# A two-helix binder on a greasy, charge-rimmed helical surface

This site poses a problem of mixed chemistry. The target shows a strip of oily and aromatic side chains along its helices, and that strip is bordered by lysines, arginines and acids. A binder has to bury the oily strip without stranding charge in it, and still satisfy the charged rim. The target is an acyl-CoA dehydrogenase family protein from Ferroplasmaceae, possibly a single domain of it; enzymes of this family oxidize acyl-CoA thioesters. Both the structures and the outcomes described here were computed, not measured in the laboratory.

Target sequence: KRKTFGNLLIEHPGVKKDLLDMEVLLEGSIALTFKSIQLFNNSIDSRPPYDEGYNYARLMTHIVKNITAESSAKITQMATELHGGIGFLSEFPIERWHREALITPIWEGASNIQALDMLEAIMKKKAHIKMLLDFQKTVSETRDGREIADSCYNLIRESIDKILSMDSTEAQFHAKYLMDIMGNSMASILLLHIGNKTGNEDFIKAGKLYFKRYVKKEDYDMDTMQSSESMIHVERQERSLRN

Starting binder sequence: MRRYRELADELDRDARELERLLERFEERDDDDDDDDSEIFEIFIEIIREAATLLPMLIEILEAIRKRRRRRRR

Computed backbone of the complex, before any changes:
């Protein structure tokens, strides 16, 4: 009785879809996190007046924090729903799940602060120039998924162009929306690049899925799910993200 | 799965290292550079978010694998 019910839940396409979505979001967040680490390692000894590298690292920190906070909230919400709605998770330590759910960041007000700091980095510090050059180079090194990477880069560049074409009030009004576009586009680019650099097809698949789901804002389909079941094995990707 | 726990541990160590660096930074006479303190704190938060999510996903996947093994028996 429990065996039949629990087994059916594991094999439900909706449960598999949620697991895939959680994996894609997590990998995007990890890729963005390691990009931020790379940029700060290059600039950790900077002092005023700060150079272009430090200003780029600051800009990326704001863009990345906005995305990782949103992804953390979505992942935790999906994990909580799996815990509460699926009997087989009743064997899981509820206390640990409850504690992890309580540390989910509540992203209110803080994202608007990140967006304002992003605008300062772009409009006053010109931090976007080095950012665009770096992502252009990253895209140029991407073979598999290049069309998606190009589309993501164009979205980033267009978002910058819009910011620069607006006065301060209008830029502040649209800042969060444009920051979301840029951060999600960057996550897709970085996943594709990691996959191309390491030869790991799971990163390339993650980058394509991230683009479909979070840049284009389209639903996954059944063919995508079938070809992506290997990604539910999270173990294989973690060392590549570190590199 | 075991590698994700190792990665989470590495990120947690990175975050603690950065906290110590931030404390040393604030102890110097750089208190006037609030922008540096703020950006390091945000960066530490990014790392801690990643370190927290990895164990959560690992536990979900392990619970699913336990149910698969029971079904096959």
């Amino acid at each position: 009785k429990r065996k039949t019910f629990g087994n059916l839940l594991i094999e439900h396409p909706g449960v598999k879809k949620d697991l895939l979505d959680m994996e894609v979001l997590l990998e995007g967040s990890i890729a963005l996190t390691f990009k931020s680490i790379q940029l700060f390692n290059n600039s950790i000894d900077s002092r005023p007046p700060y150079d272009e590298g430090y200003n780029y690292a600051r800009l990326m920190t704001h863009i990345v924090k906005n995305i990782t906070a949103e992804s953390s909230a979505k992942i935790t919400q999906m994990a909580t729903e799996l815990h509460g709605g699926i009997g087989f998770l009743s064997e899981f330590p509820i206390e640990r799940w409850h504690r992890e759910a309580l540390i989910t960041p509540i992203w209110e007000g803080a994202s608007n602060i990140q967006a304002l700091d992003m605008l300062e980095a772009i409009m006053k510090k010109k931090a976007h120039i080095k950012m665009l050059l770096d992502f252009q180079k990253t895209v140029s090194e991407t073979r598999d998924g290049r069309e998606i990477a190009d589309s993501c880069y164009n979205l980033i560049r267009e978002s910058i162009d819009k910011i620069l074409s607006m006065d301060s009030t209008e830029a502040q009004f649209h800042a969060k929306y444009l920051m979301d576009i840029m951060g999600n586009s960057m996550a897709s680019i970085l996943l594709l690049h990691i996959g191309n650099k390491t030869g790991n097809e799971d990163f390339i698949k993650a980058g394509k899925l991230y683009f479909k789901r979070y840049v284009k804002k389209e639903d996954y389909d059944m063919d995508t799910m079938q070809s992506s079941e290997s990604m539910i094995h999270v173990e294989r990707q973690e060392r590549s993200l570190r590199n | 799965m075991r590698r994700y726990r190792e990665l989470a541990d590495e990120l947690d160590r990175d975050a603690r290292e950065l906290e110590r660096l931030l404390e040393r930074f604030e102890e110097r006479d750089d208190d006037d550079d609030d922008d540096d303190s703020e950006i390091f704190e945000i960066f530490i938060e990014i790392i801690r978010e990643a370190a927290t999510l990895l164990p959560m996903l690992i536990e979900i996947l392990e619970a699913i694998r336990k149910r698969r093994r029971r079904r096959r028996r």

The starting binder had two helices joined by an aspartate-rich loop. Its second helix supplied most of the contacts, running past the target's Phe40, Thr61, Lys65, Leu26 and Ile10. The first helix lay against Phe34 and reached Arg242. This design was the first reference, and each candidate was compared with the reference of its moment.

## Around the target's Lys65

The first candidate carried two substitutions, aspartate 14 to histidine and glutamate 49 to leucine. In the reference, the binder's Asp14 formed a salt bridge with the target's Arg242, while Glu49 formed one with Lys65 and hydrogen-bonded to Thr68. The predicted outcome of the pair was a destabilized complex, and the reference stayed as it was. Neither new side chain settled into a dependable modelled position, so no new contacts can be read. A likely reason is lost charge pairing, since leucine cannot form a salt bridge with lysine, but the two changes were not separated.

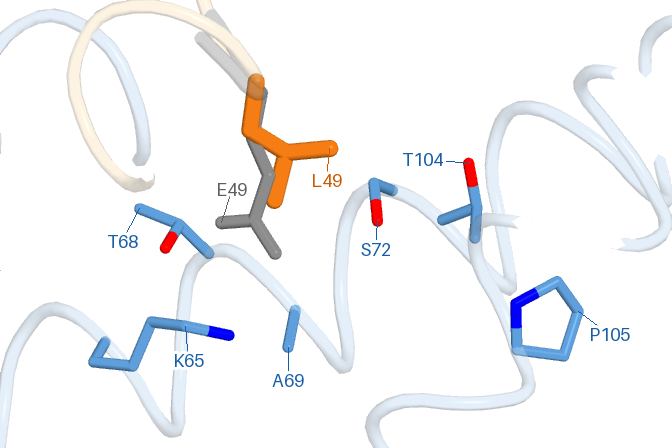
Glutamate 49 to leucine, with the old side chain in gray, the new one in orange and the target's Lys65, Thr68, Ala69, Ser72, Thr104 and Pro105 in blue. Here and below, any dashes link polar atoms that lie close in one sampled model; the description keeps to bonds found in a majority of the models.

The next candidate had one substitution, isoleucine 46 to glutamate. Ile46 sat in the middle of the binder's second helix, against the target's Thr33, Val64 and Lys65. In the glutamate variant, predicted recognition of the target was poorer, and the substitution was dropped. The new side chain had no reliable modelled placement. Lys65 might have offered glutamate a partner, yet the loss of an oily side chain beside Val64 probably cost more than any such attraction returned.

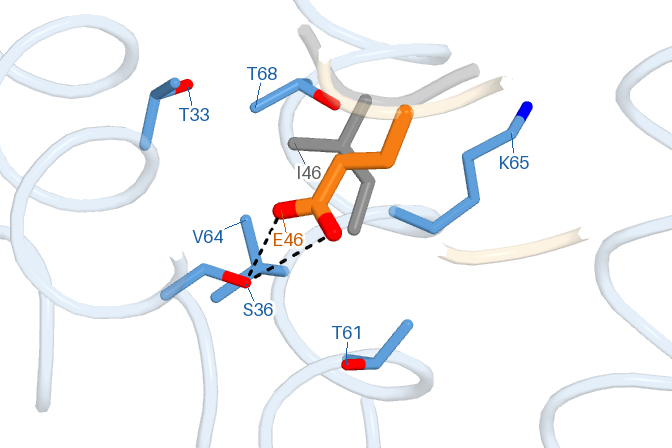
Isoleucine 46 to glutamate, with the target's Thr33, Ser36, Thr61, Val64, Lys65 and Thr68.

## The tyrosine and phenylalanine corner

Two substitutions came together near the start of the second helix: aspartate 36 to asparagine and isoleucine 39 to tryptophan. Asp36 had hydrogen-bonded to the target's Tyr50 and Tyr54, and Ile39 had lain against Phe40, Arg58, Thr61 and His62. With both changes, the binder was predicted to grip the target better, and this design became the new reference. Trp39 now covered Phe40, Tyr54, Ala57, Arg58 and Thr61 and hydrogen-bonded to Tyr54. Asn36 kept a hydrogen bond to Tyr54 but lost Tyr50. The broader aromatic surface of tryptophan plausibly helped, though the pair cannot be divided.

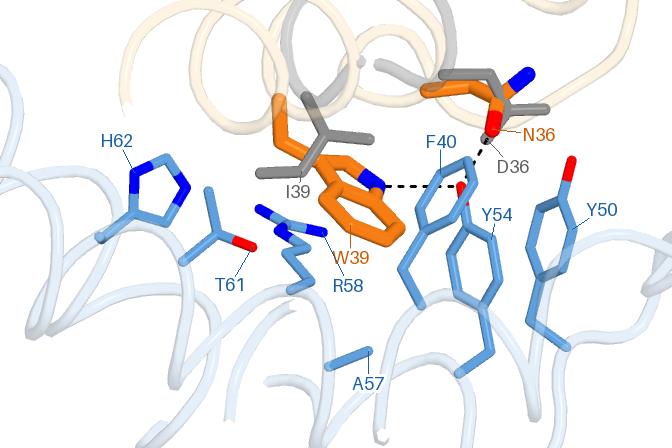
Isoleucine 39 to tryptophan and aspartate 36 to asparagine, with the target's Phe40, Tyr50, Tyr54, Ala57, Arg58, Thr61 and His62.

On the first helix, a single substitution took phenylalanine 25 to valine. Phe25 had no lasting contact with the target in the reference. In terms of predicted binding, the change was neither a gain nor a loss, and the reference kept its phenylalanine. Val25 made no lasting contact either, which fits a position that was contributing little at that stage.

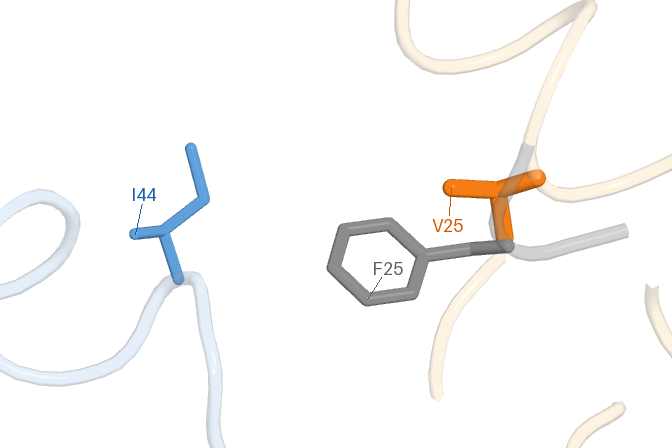
Phenylalanine 25 to valine, with the target's Ile44.

## The leucine-rich face of the second helix

The following candidate combined isoleucine 47 to proline with alanine 63 to glycine. The binder's Ile47 touched the target's Ile37, and Ala63 rested on Phe88 and Phe92. With these two substitutions, the binder was predicted to hold the target less firmly, and neither was kept. No trustworthy position emerged for either new residue. Proline and glycine both tend to weaken a helix, a reasonable explanation here, although the effect of each remains unknown.

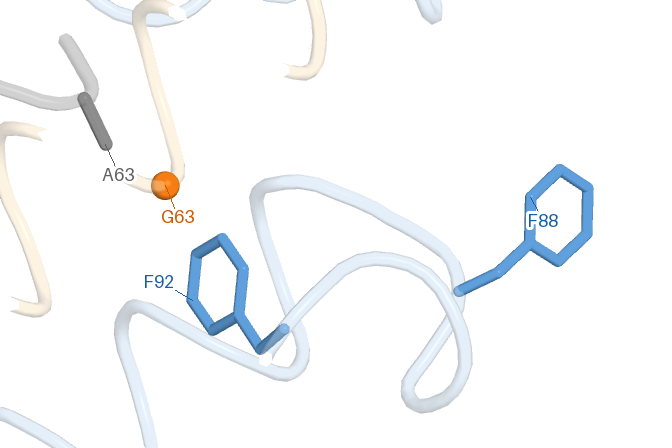
Alanine 63 to glycine, with the target's Phe88 and Phe92.

Another pair, leucine 54 to serine and leucine 57 to valine, fell on the same helix. Leu54 was lodged against the target's Leu26 and Ile30, and Leu57 against Met22 and Leu26. Relative to the reference, predicted binding deteriorated sharply, and both leucines were retained. The variant gave no firm placement for either side chain. The target's surface here is oily, so trading one leucine for a small polar residue and the other for a shorter oily one probably left it poorly covered; the share of each is not known.

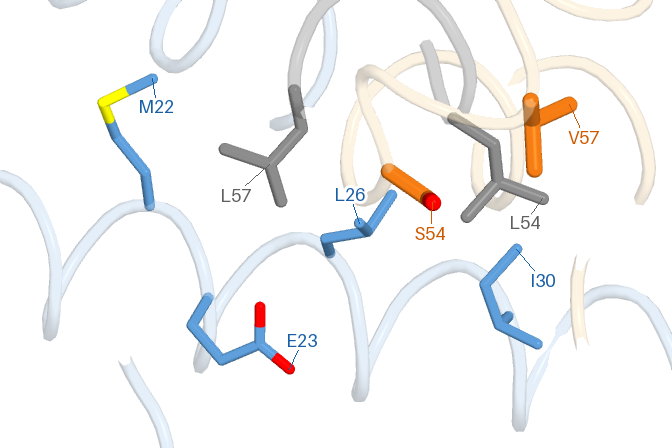
Leucine 57 to valine and leucine 54 to serine, with the variant laid onto the earlier design's pose and the target's Met22, Glu23, Leu26 and Ile30.

## The helix start and the charged rim

The next substitution was asparagine 36 to serine. Asn36 hydrogen-bonded to the target's Tyr54 and lay against it. The expected outcome was a complex essentially unchanged, so asparagine stayed. Ser36 rested on Tyr50 instead, and its backbone made the hydrogen bond to Tyr54. That both small polar residues could keep a link to Tyr54 may explain the even result.

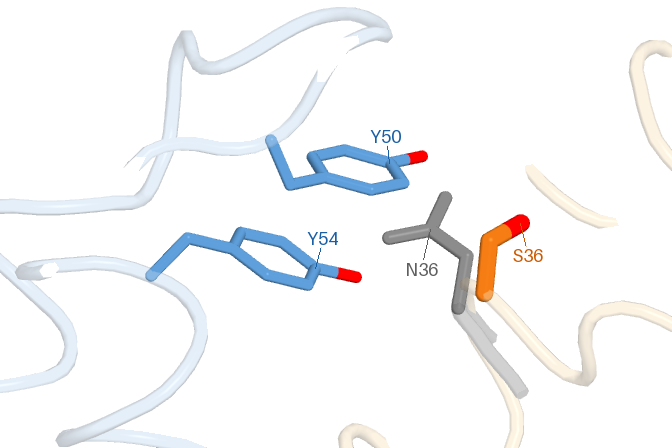
Asparagine 36 to serine, with the target's Tyr50 and Tyr54.

Position 46 came up again, this time as isoleucine 46 to lysine, together with leucine 61 to phenylalanine. Ile46 now touched the target's Thr33, Thr61, Val64 and Lys65, and Leu61 touched Val234. In this double variant, recognition of the target was predicted to be much poorer, and the reference was left alone. Neither new side chain could be placed with confidence. Lysine at 46 would bring a positive charge close to Lys65 while giving up isoleucine's oily contacts, a plausible source of trouble, but phenylalanine 61 may have contributed.

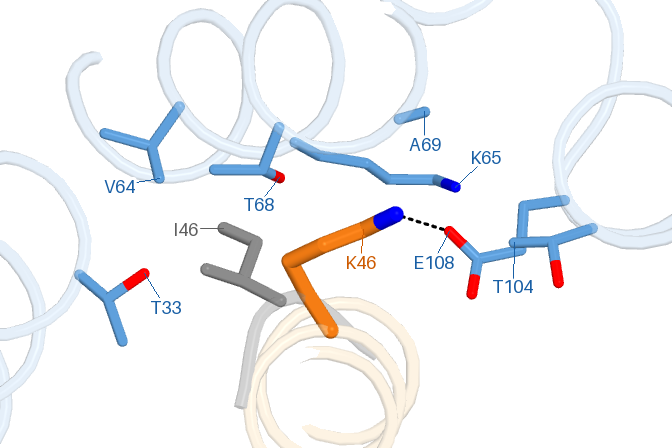
Isoleucine 46 to lysine, with the target's Thr33, Val64, Lys65, Thr68, Ala69, Thr104 and Glu108.

Charge was altered at two places in the next candidate: aspartate 35 to lysine and glutamate 45 to aspartate. Asp35 formed a salt bridge with the target's Arg58, and Glu45 formed one with Lys65. With this pair, the binder was predicted to grip the target about as well as before, and neither change was adopted. Lys35 lay against Arg58, a like charge, but found salt bridges with Asp117 and Glu120. The shorter Asp45 made only slight contact with Lys65. New charge pairs may have offset the lost ones.

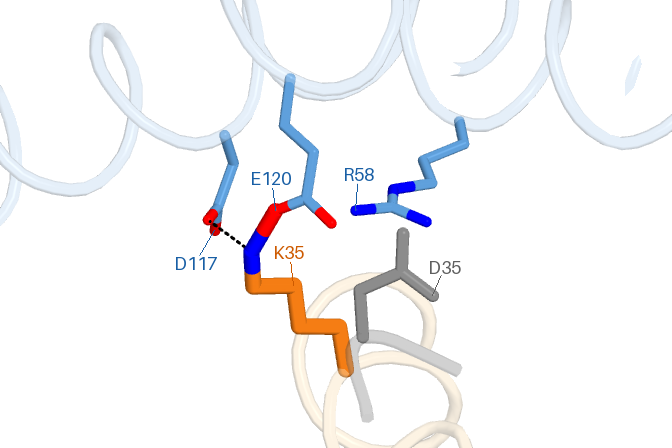
Aspartate 35 to lysine, with the target's Arg58, Asp117 and Glu120.

## Fitting against Phe40

One substitution was tried alone at position 43, phenylalanine to leucine. Phe43 had nestled against the target's Ser36, Ile37 and Phe40. In terms of predicted binding, leucine was an improvement over the reference, and it was carried forward. Leu43 kept Ser36 and Phe40 but gave up Ile37, while distant binder residues Arg3, Leu7 and Leu61 gained contacts. The local contacts alone do not account for the gain; a smaller oily side chain may simply fit with less crowding.

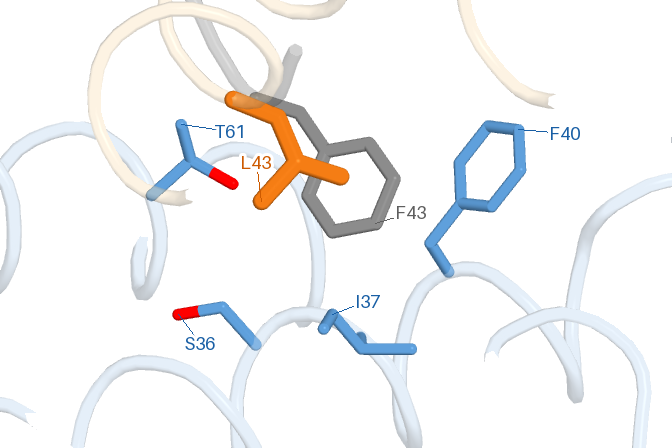
Phenylalanine 43 to leucine, with the target's Ser36, Ile37, Phe40 and Thr61.

Then came aspartate 32 to phenylalanine, in the loop, with isoleucine 46 to asparagine. Asp32 had no lasting contact with the target, whereas Ile46 still covered Thr33, Thr61, Val64 and Lys65. With both substitutions, the binder was predicted to hold the target less firmly, and the reference was unchanged. Phe32 found no stable partner. Asn46 did gain hydrogen bonds to Thr33 and Thr68, but lost Thr61 and Val64. Those polar links apparently did not repay the lost oily contact, with the caveat that two residues changed.

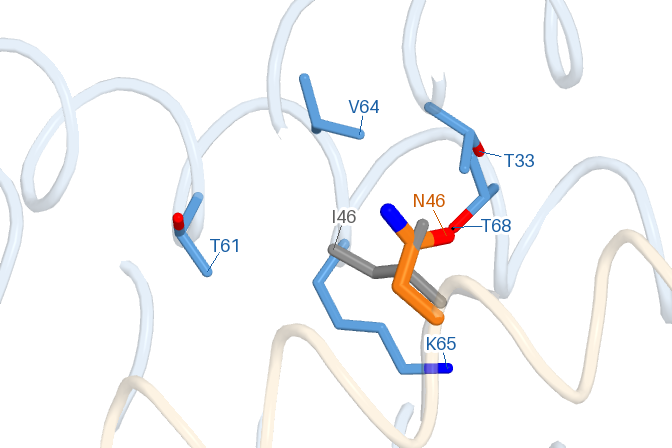
Isoleucine 46 to asparagine, with the target's Thr33, Thr61, Val64, Lys65 and Thr68.

## Loop, termini and outer edge

Threonine 52 to arginine was a single substitution on the second helix. Thr52 had leaned on the target's Glu100. Relative to the reference, predicted binding persisted unchanged, and threonine remained. Despite its charge, Arg52 formed no lasting contact, not even with Glu100. An exposed, flexible side chain at the edge probably added little.

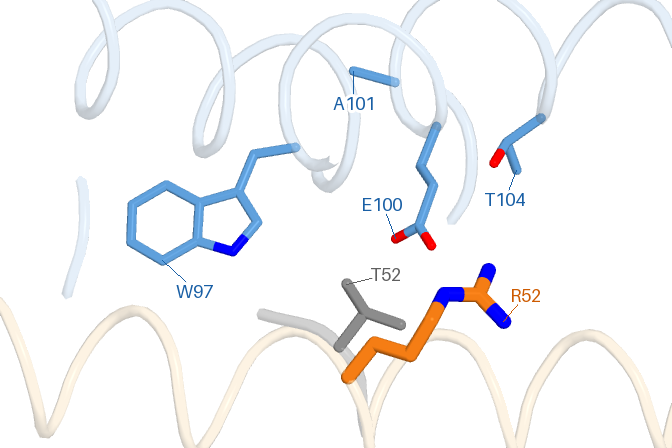
Threonine 52 to arginine, with the target's Trp97, Glu100, Ala101 and Thr104.

The next pair was aspartate 30 to serine, in the loop, and arginine 73 to serine, at the binder's last residue. Asp30 lay against the target's Pro48; Arg73 had no lasting contact. The pair was predicted to stabilize the complex, and both serines entered the reference. Ser30 still lay against Pro48, and Ser73 touched nothing steadily. Elsewhere, the backbone of Asn36 gained a hydrogen bond to Tyr54, and the side chain of Arg67 gained one to the backbone of Gly87. The contacts at the changed positions do not explain the improvement.

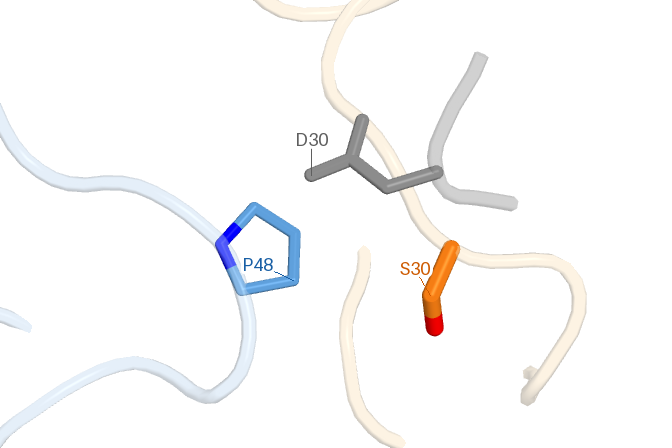
Aspartate 30 to serine, with the old binder laid onto the new pose and the target's Pro48.

Methionine 1 to phenylalanine and aspartate 34 to asparagine were tried together. Met1 only grazed the target's Glu235. Asp34 did more: its backbone hydrogen-bonded to Arg58 and its side chain formed a salt bridge with Lys124, though a like charge, Glu120, was near. In this variant, recognition of the target was predicted to be poorer, and neither substitution was kept. Phe1 and Asn34 both ended without lasting contacts. Neutral asparagine cannot replace the charge pairing with Lys124, a likely part of the loss.

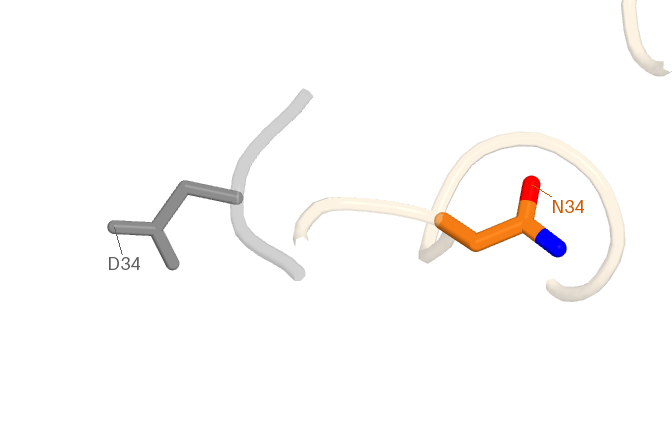
Aspartate 34 to asparagine, with the old binder laid onto the new pose and no target residue close enough to be drawn.

## Along the second helix once more

Alanine 50 to valine was paired with arginine 67 to alanine. Ala50 had only a marginal contact with the target's Thr33. Arg67 lay on Phe88, and its side chain hydrogen-bonded to the backbone of Gly87. With the two changes, the binder was predicted to grip the target better, and both were carried forward. Val50 now rested on Thr68, and nearby Glu49 gained contacts with Thr68 and Ser72, while Ala67 only brushed Ile10. The bulkier valine may have filled space near Thr68, but how much either substitution gave is unresolved.

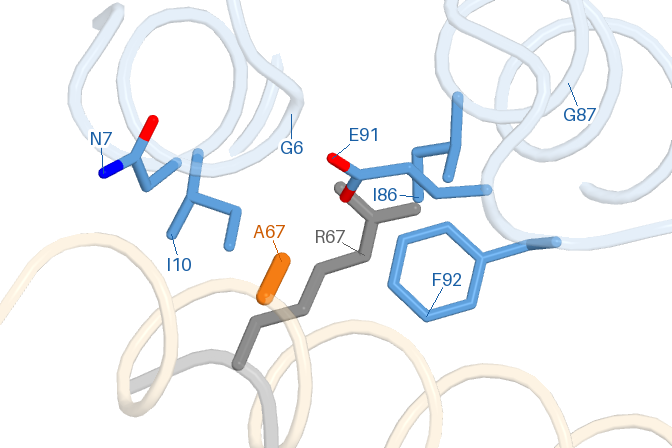
Arginine 67 to alanine, with the target's Gly6, Asn7, Ile10, Ile86, Gly87, Glu91 and Phe92.

The corner near Tyr54 was then revisited with tryptophan 39 to tyrosine, alongside glutamate 59 to alanine. Trp39 covered Phe40, Tyr54, Ala57, Arg58 and Thr61 and hydrogen-bonded to Tyr54; Glu59 lay against Trp97. In terms of predicted binding, the pair was neither a gain nor a loss, and the reference kept both original residues. Tyr39 preserved every packing contact but not the hydrogen bond, and Ala59 moved its contact to Phe92. A retained aromatic ring at 39 is consistent with the even result.

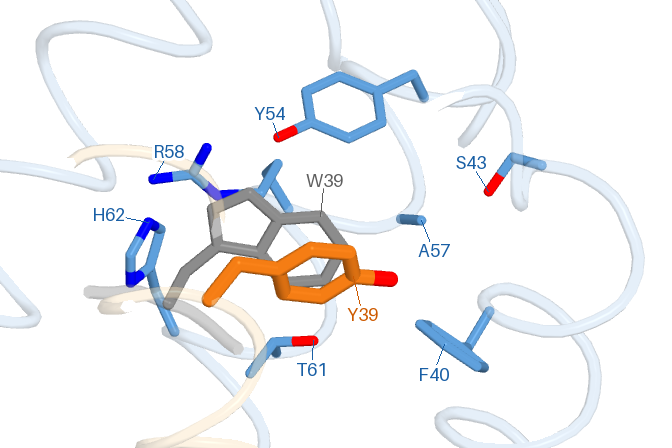
Tryptophan 39 to tyrosine, with the target's Phe40, Ser43, Tyr54, Ala57, Arg58, Thr61 and His62.

Two substitutions on different helices followed: glutamate 10 to alanine and leucine 53 to isoleucine. Glu10 lay against the target's Phe34, and Leu53 against Leu26, Ser72 and Ile75. With both, the binder was predicted to hold the target far less firmly, and the reference stood. Ala10 lost Phe34 altogether, and Ile53 kept Ser72 and Ile75 but lost Leu26. Reduced coverage of Phe34 and Leu26 is a fair inference for the loss, though its large size is not fully explained and the two sites were not tested apart.

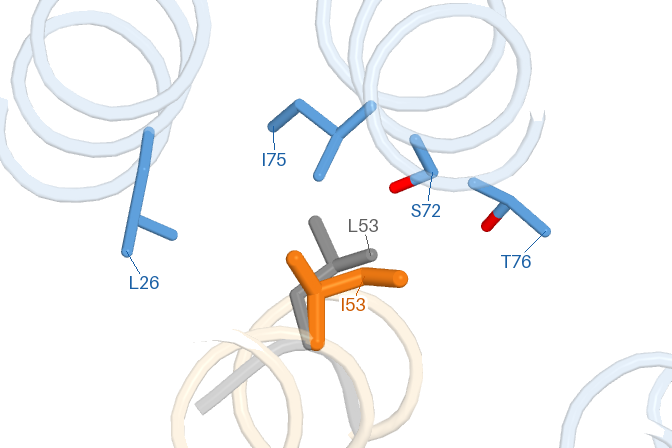
Leucine 53 to isoleucine, with the target's Leu26, Ser72, Ile75 and Thr76.

Leucine 18 to arginine was combined with aspartate 35 to proline. Leu18 lay against the target's Phe40, and Asp35 had little more than a passing contact with Arg58. Relative to the reference, predicted binding deteriorated greatly, and neither change was taken up. Arg18 still lay on Phe40 and hydrogen-bonded to Asn41, while Pro35 just reached Tyr50, but the whole binder shifted on the target. Placing a charge where leucine had met Phe40 may have favored that shift; proline's part cannot be excluded.

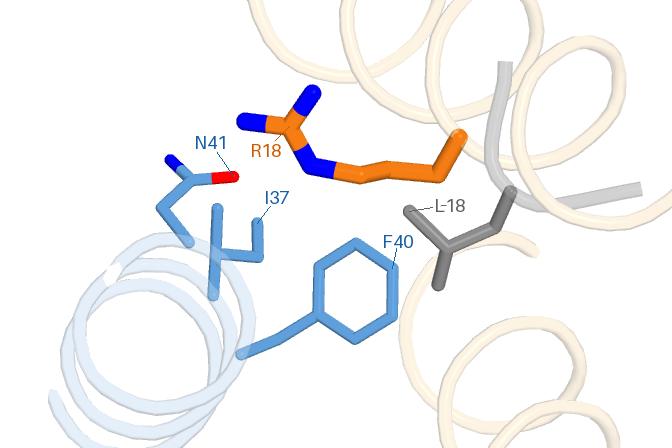
Leucine 18 to arginine, with the target's Ile37, Phe40 and Asn41.

## The resulting interface

The overall best design was therefore the reference set by valine 50 and alanine 67, which also carried asparagine 36, tryptophan 39, leucine 43, serine 30 and serine 73. Its binding was predicted to be far better than that of the starting design.

Final binder sequence: MRRYRELADELDRDARELERLLERFEERDSDDDDDNSEWFEILIEIIREVATLLPMLIEILEAIRKARRRRRS

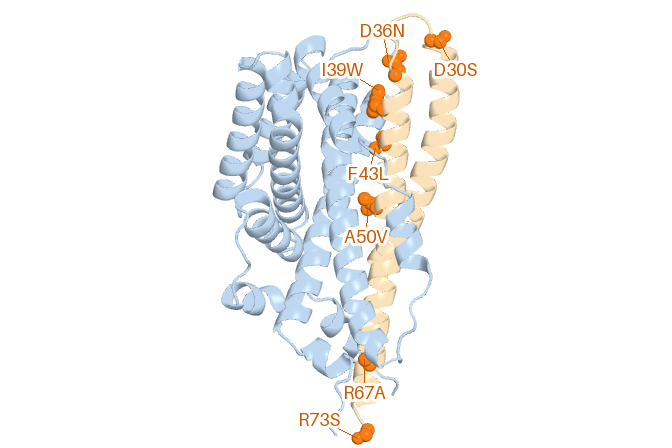
The whole final complex, with the target in pale blue, the binder in pale orange and the side chains that differ from the start as orange spheres.

## What this target wants from a binder

The predictions favor an oily ridge along the binder's second helix. Position 46 is the clearest case: isoleucine meets Thr33, Thr61, Val64 and Lys65, and glutamate alone was predicted to be worse. Lysine and asparagine also lost there, each with a second change. Leucines at 53, 54 and 57 cover the area around Leu26, and the candidates that altered them fared much worse, though always in pairs. At 43, leucine was favored over phenylalanine in a direct comparison, so more bulk is not always better.

Near Phe40 and Tyr54, position 39 appears to suit a large aromatic residue. Tryptophan arrived in an improved pair, and tyrosine held level in another. Leucine 18 on the first helix seems worth keeping against Phe40.

The charged rim calls for matching charge. Glu49 pairs with Lys65, and the candidate that removed it lost ground, as did the one that neutralized Asp34 near Lys124; both included another change. Charge at 35 and 45 looked more adjustable, because altering the two together cost nothing overall.

Positions 25 and 52 tolerated single substitutions, and 36 accepted serine in place of asparagine, so they offer room for other needs. What the predictions advise against is polar or charged side chains within the oily ridge and, more tentatively, proline at 35 or 47, where it appeared only in losing pairs.